# Fitting a helical minibinder to a NifX-family protein

How can a binder cover a small greasy patch while satisfying the polar groups around it? This site, on a predicted Fe-Mo cluster-binding protein of the NifX family from Clostridiaceae, sets isoleucine and leucine among amides and charges.

Target sequence: MKICITSTQDNKDSLVDLRFGRCQYFAIYDDEAKEFDFIPNPGIKSMQGAGITAAQEIINMKIDVVITGKLGPNAMKLLKGSDIKIYSLEKATIQEAVKSFKENNLTEVTSSVPAHFGMGGRS

Starting binder, 88 residues: EEEEEIIEEITTQAILFFIRFRKRAQGSASSAFMRRFLREFRRFFRRIFRRLLRNRGGGFSEEQTRRIMDRAADRAEEVMADMFRRLQ

Predicted starting complex, target first:
Amino acid sequence: MKICITSTQDNKDSLVDLRFGRCQYFAIYDDEAKEFDFIPNPGIKSMQGAGITAAQEIINMKIDVVITGKLGPNAMKLLKGSDIKIYSLEKATIQEAVKSFKENNLTEVTSSVPAHFGMGGRS
Amino acid sequence: EEEEEIIEEITTQAILFFIRFRKRAQGSASSAFMRRFLREFRRFFRRIFRRLLRNRGGGFSEEQTRRIMDRAADRAEEVMADMFRRLQ
């Protein structure tokens, strides 16, 4: 399983970068190897659609989970459309983010489907 | 500004269209499959572009519409070329 955390810097002491599309780095945690790898976010140089460019790179890296702050609607659609799980976390290091995810302490961000009077979350 | 939002939304839809298509390709694509994909995508792109312009209330000149279409097509082509390259 590979977890991408949007990161302010390229080291394990980095904070989660709250900006998905314009984060400085992707911190890629390989849960099998128990290691971080850091990749500069190509979206930061994008003149058009930083969130789209960032999401496309994440999809191409075959990431299973994203932990970040806020996402725009286009980035959300892309990640959800690729079956990537999204979690939001603020004021944490990337190491704390991995720990919180593995302990099931994060709530998945989903496309909200408003509760409907006849549907009750079944459909 | 509004032009940029349209281009971004079309680009997002193009990527989603490709992702659904790639699931059928299962990691490879023949040239015949590629030609079919491009034909279907062209029709999809025209439908989505018209819908997005209509939903934004119109008011775009012919020149603005052509520019937006050209930019959106260029962006979609760039994205799809990158995604196909990564496929094989």

All structures and binding effects here are computed estimates, untested by experiment. Every mutation is in the binder, and each mutant is compared with the parent sequence, the best design so far.

## Mutant 1

Q: What would you expect glutamine in place of Glu9, valine in place of Ile15 and glutamate in place of Asp82 to do to binding?

A: Probably weaken it greatly; no reliable pose emerges. Ile15 rests against target Leu78 in the parent, while the other two only graze the target. Shorter valine may underfill that contact, though its effect is not isolated.

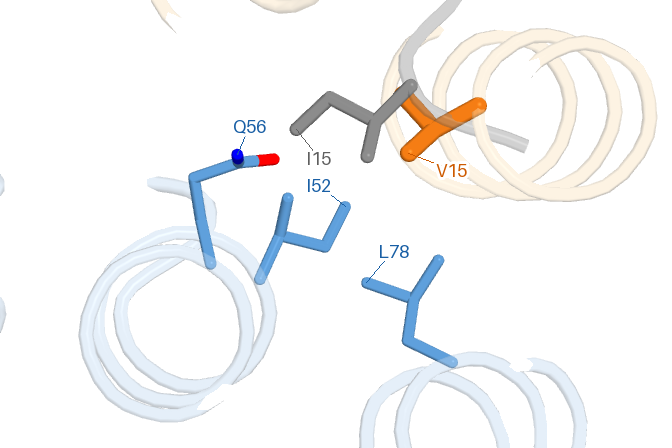
Valine in place of Ile15 near target Ile52, Gln56 and Leu78, with the old side chain gray, the new orange and target residues blue. Dashes in these pictures mark polar contacts in a single prediction; the text goes by what most predictions agree on, which may be fewer bonds.

## Mutant 2

Q: Can you predict how glutamine in place of both Arg36 and Asn55 affects target engagement?

A: Probably no change. Neither helix 2 position makes lasting contact with the target, before or after. The parent stays.

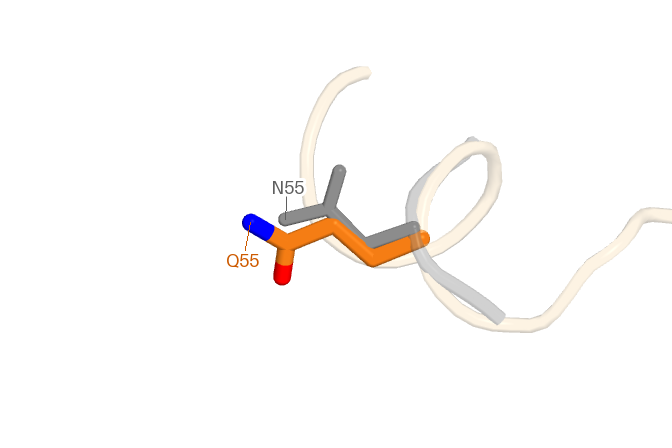
Glutamine in place of Asn55, with the old binder overlaid on the new pose and no target residue nearby.

## Mutant 3

Q: Could aspartate in place of Glu8, isoleucine in place of Leu16 and leucine in place of Lys23 cost the binder some grip?

A: Yes, the predicted grip loosens sharply, leaving the pose uncertain. In the parent, Glu8 hydrogen-bonds to the target's Gly49 backbone, Leu16 lies against its Lys77 and Leu78, and Lys23 pairs with its Asp83. Leucine cannot form that salt bridge, and isoleucine's branching may fit poorly.

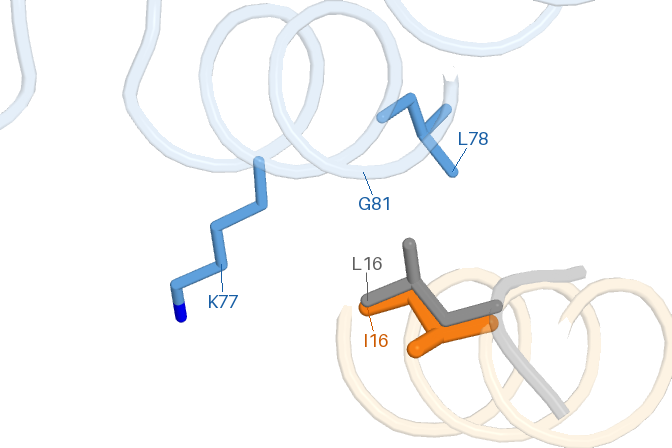
Isoleucine in place of Leu16, overlaid on the parent pose near target Lys77, Leu78 and Gly81.

## Mutant 4

Q: Are glutamate in place of both Gln13 and Arg51, and glutamine in place of Asn55, likely to strengthen binding?

A: Yes, likely. Gln13 has no steady partner, but Glu13 forms a salt bridge with target Lys77. That charge pairing plausibly explains the gain, since positions 51 and 55 stay off the interface. This becomes the parent sequence.

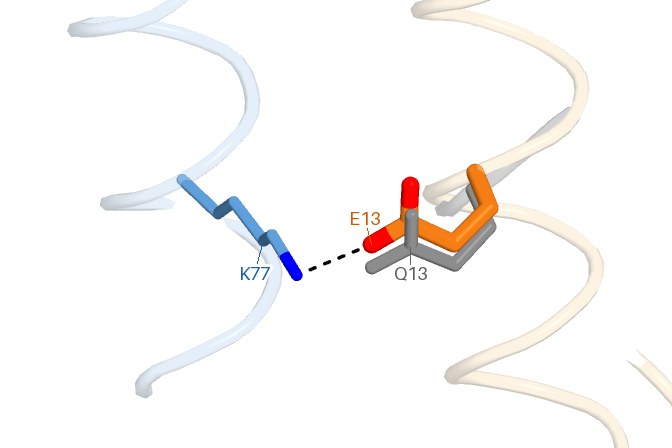
Glutamate in place of Gln13 beside target Lys77.

## Mutant 5

Q: Is binding better with glutamine in place of Leu16 and tyrosine in place of Asp82?

A: No, it is predicted to be far worse, with no dependable pose. The parent's Leu16 covers target Lys77, Leu78 and Gly81, and its Asp82 hydrogen-bonds to target Gln56. Polar glutamine may suit the first spot poorly, and bulky tyrosine the second.

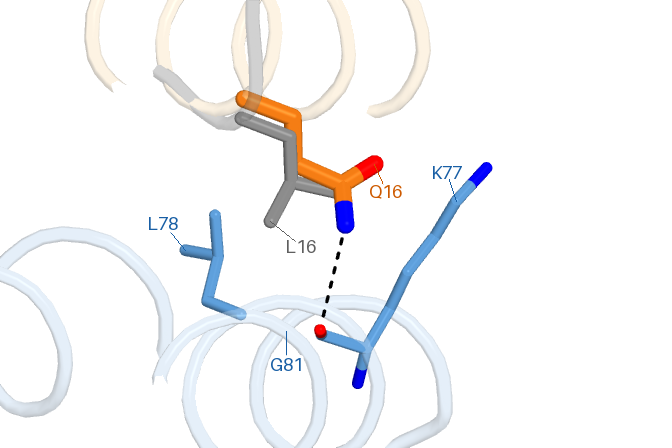
Glutamine in place of Leu16 near target Lys77, Leu78 and Gly81.

## Mutant 6

Q: What should leucine in place of Glu13 and isoleucine in place of Arg86 do to binding?

A: Probably weaken it severely; the model cannot place the binder with confidence. Neither replacement can keep the parent's salt bridges, from Glu13 to target Lys77 and from Arg86 to target Glu57. Their separate costs are unresolved.

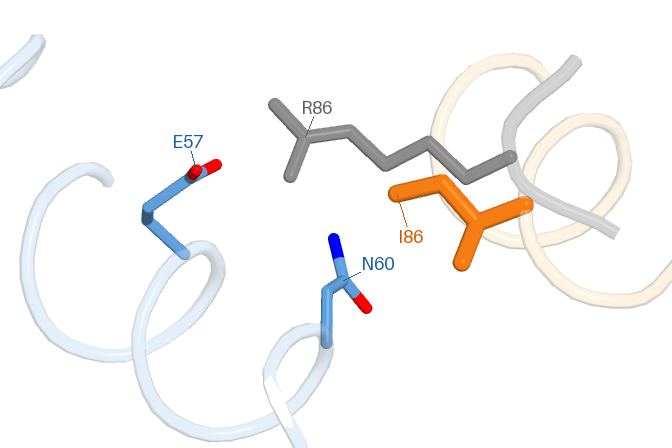
Isoleucine in place of Arg86 near target Glu57 and Asn60.

## Mutant 7

Q: What follows for engagement from tyrosine in place of Arg75 and leucine in place of Arg86?

A: Probably weaker engagement. Arg75 only brushes the target, whereas tyrosine hydrogen-bonds to its Gln48 backbone. Leu86 keeps contact with target Asn60 but loses the Glu57 bridge, and binder Leu16 leaves target Gly81. A new hydrogen bond evidently guarantees no net gain.

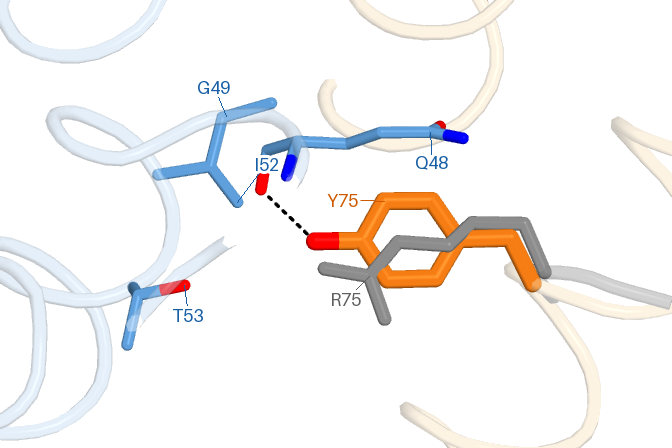
Tyrosine in place of Arg75 near target Gln48, Gly49, Ile52 and Thr53.

## Mutant 8

Q: Could aspartate in place of Glu9, glutamate in place of Leu16 and phenylalanine in place of Lys23 loosen the grip?

A: Yes, drastically in the model, which finds no convincing pose. Glu9 merely skims target Asn74. Likelier causes are a charge replacing Leu16 against target Leu78 and the removal of Lys23, the partner of target Asp83.

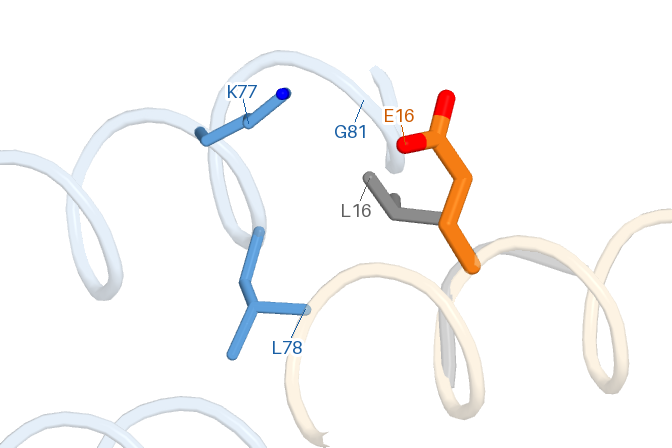
Glutamate in place of Leu16, overlaid on the parent pose near target Lys77, Leu78 and Gly81.

## Mutant 9

Q: Are aspartate in place of Glu8 and alanine in place of Arg86 likely to strengthen binding?

A: Yes, likely. Position 8 trades its hydrogen bond with the target's Gly49 backbone for one with Gln48, still touching Ile52. Ala86 gives up the bridge to target Glu57 but retains Asn60, and binder Val79 and Met83 now meet target Gln56. Smaller side chains may let the helices settle closer. Both mutations enter the parent sequence.

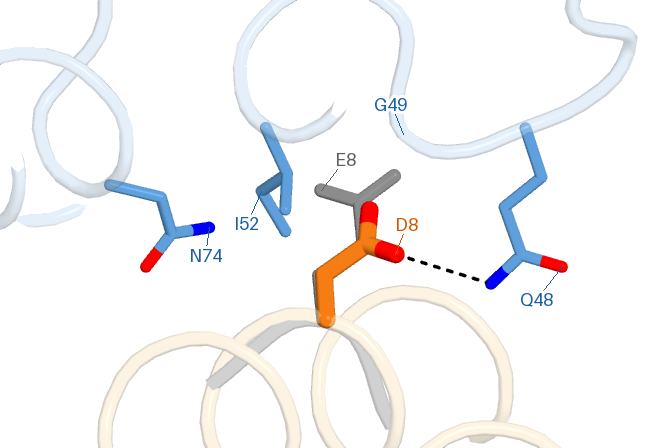
Aspartate in place of Glu8 near target Gln48, Gly49, Ile52 and Asn74.

## Mutant 10

Q: Is binding better with leucine in place of Ile6 and tyrosine in place of Phe49?

A: No, it is predicted to be worse. Neither original steadily touches the target. Leu6 reaches target Phe117, while Tyr49 stays unengaged. The pose shifts, adding contacts with target Met119 and Gly81 but breaking the hydrogen bond from binder Val79's backbone to target Gln56, which may matter more.

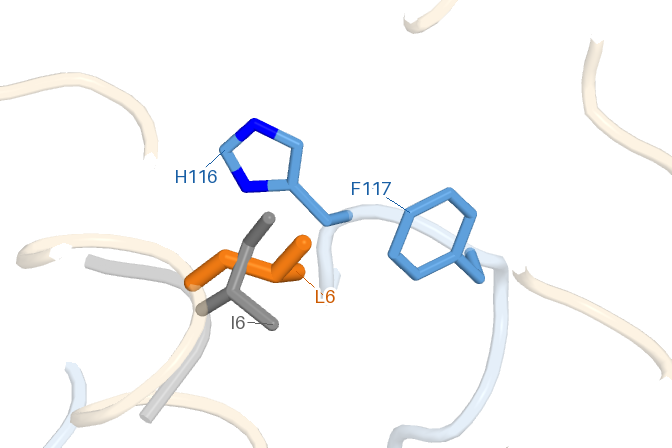
Leucine in place of Ile6 near target His116 and Phe117, with the old binder overlaid on the new pose.

## Mutant 11

Q: What would you expect from aspartate in place of both Glu4 and Glu9?

A: Probably stronger binding. Position 4 keeps its packing and backbone hydrogen bond with target Gln48. Position 9 goes from grazing target Asn74 to hydrogen-bonding with it, suggesting that the shorter acid is better placed. Both mutations are carried forward.

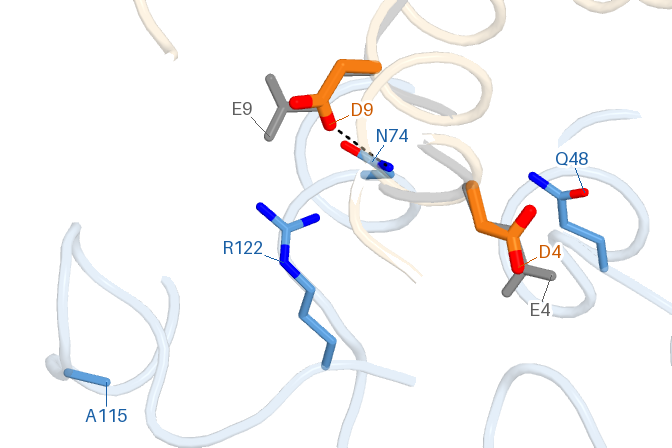
Aspartate in place of Glu9 and Glu4, with target Gln48, Asn74, Ala115 and Arg122.

## Mutant 12

Q: How might tyrosine in place of Arg56 and asparagine in place of Asp82 affect engagement?

A: Probably no change, so the parent stays. Either residue at binder position 56 only brushes target Arg122. Asn82 preserves aspartate's hydrogen bonds to target Gln56 and Asn60, so the charge seems dispensable.

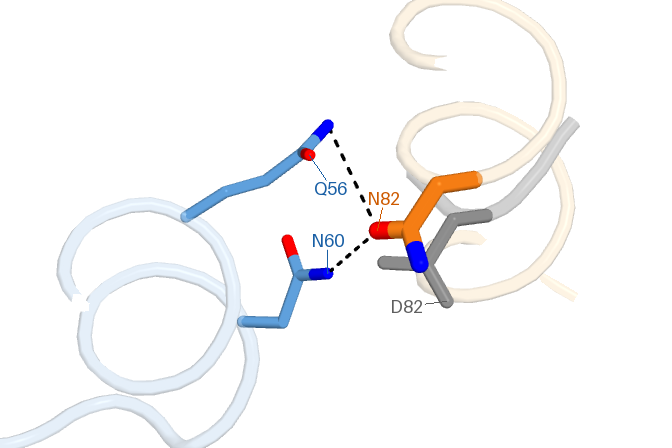
Asparagine in place of Asp82 beside target Gln56 and Asn60.

## Mutant 13

Q: Could leucine in place of both Glu2 and Ile6, with tyrosine in place of Arg56, cost some grip?

A: No, the predicted grip stays about as before. Positions 2 and 6 remain unengaged, and only a glancing contact with target Arg122 disappears. The parent is retained.

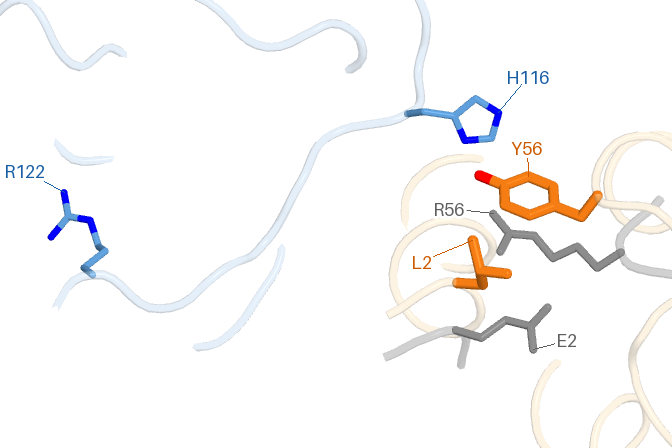
Tyrosine in place of Arg56 and leucine in place of Glu2, with target His116 and Arg122.

## Mutant 14

Q: Are leucine in place of Glu2 and asparagine in place of Asp82 likely to strengthen binding?

A: No, they are probably neutral and are not adopted. Position 2 still has no partner, and Asn82 again keeps the hydrogen bonds to target Gln56 and Asn60.

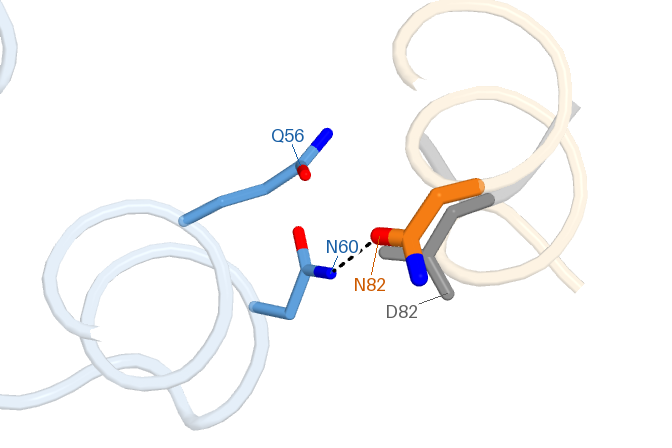
Asparagine in place of Asp82, with target Gln56 and Asn60.

## Mutant 15

Q: Is binding better with valine in place of Leu16, arginine in place of Lys23 and threonine in place of Ala86?

A: No, it is predicted to be much worse. Arg23 keeps the bridge to target Asp83 and adds a hydrogen bond to the Gly81 backbone, while Thr86 still touches target Asn60. Val16 holds target Lys77 but loses Leu78, making lost hydrophobic packing the leading suspect.

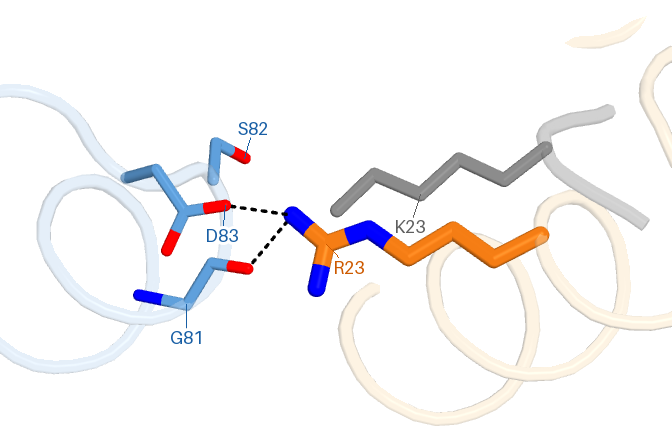
Arginine in place of Lys23 near target Gly81, Ser82 and Asp83.

## Mutant 16

Q: What should leucine in place of Ile48, tyrosine in place of Arg56 and phenylalanine in place of Arg75 do to binding?

A: Probably weaken it greatly. Binder position 48 stays off the target, and Tyr56 leans on target His116 instead of grazing Arg122. Phe75 cannot keep arginine's hydrogen bond to target Thr53, and binder Asp4 and Asp8 lose theirs to target Gln48. The unravelling of this polar network may explain the drop.

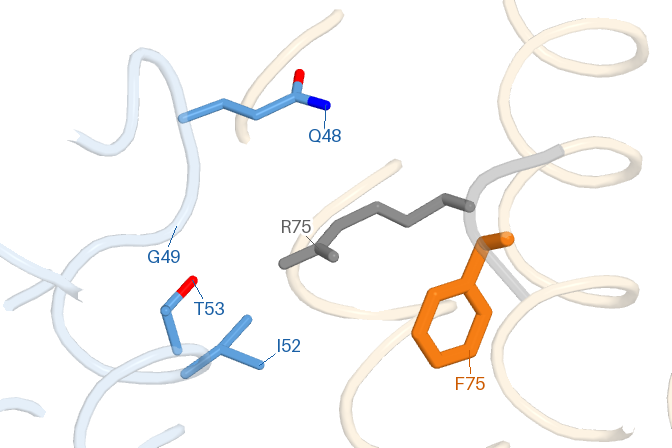
Phenylalanine in place of Arg75 near target Gln48, Gly49, Ile52 and Thr53.

## What this target asks of a binder

The best design is mutant 11, predicted to bind far better than the start. It carries Asp4, Asp8, Asp9, Glu13, Glu51, Gln55 and Ala86.

Final sequence: EEEDEIIDDITTEAILFFIRFRKRAQGSASSAFMRRFLREFRRFFRRIFRELLRQRGGGFSEEQTRRIMDRAADRAEEVMADMFRALQ

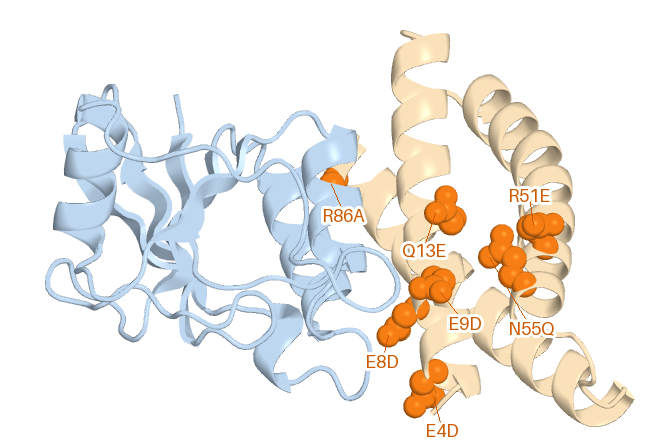
The final complex, with the target pale blue, the binder pale orange and side chains that differ from the start as orange spheres.

The predictions favor a hydrophobic center on helix 1, with Ile15 and Leu16 against target Leu78, supported by Thr11 and Thr12. Around it, they favor short acids at 4, 8 and 9 facing target Gln48 and Asn74, plus Glu13 and Lys23 to pair with target Lys77 and Asp83.

On helix 3, they favor Arg71 and Arg75 hydrogen-bonding to target Gln48 and Thr53, and Val79 and Met83 against target Gln56. Aspartate or asparagine at 82 suits target Gln56 and Asn60, with a small alanine at 86.

They argue against replacing Leu16, shortening Ile15, removing the charge at 13 or 23, enlarging 82 or putting aromatics at 75. These cautions all come from combined mutations, so each position's share remains an inference.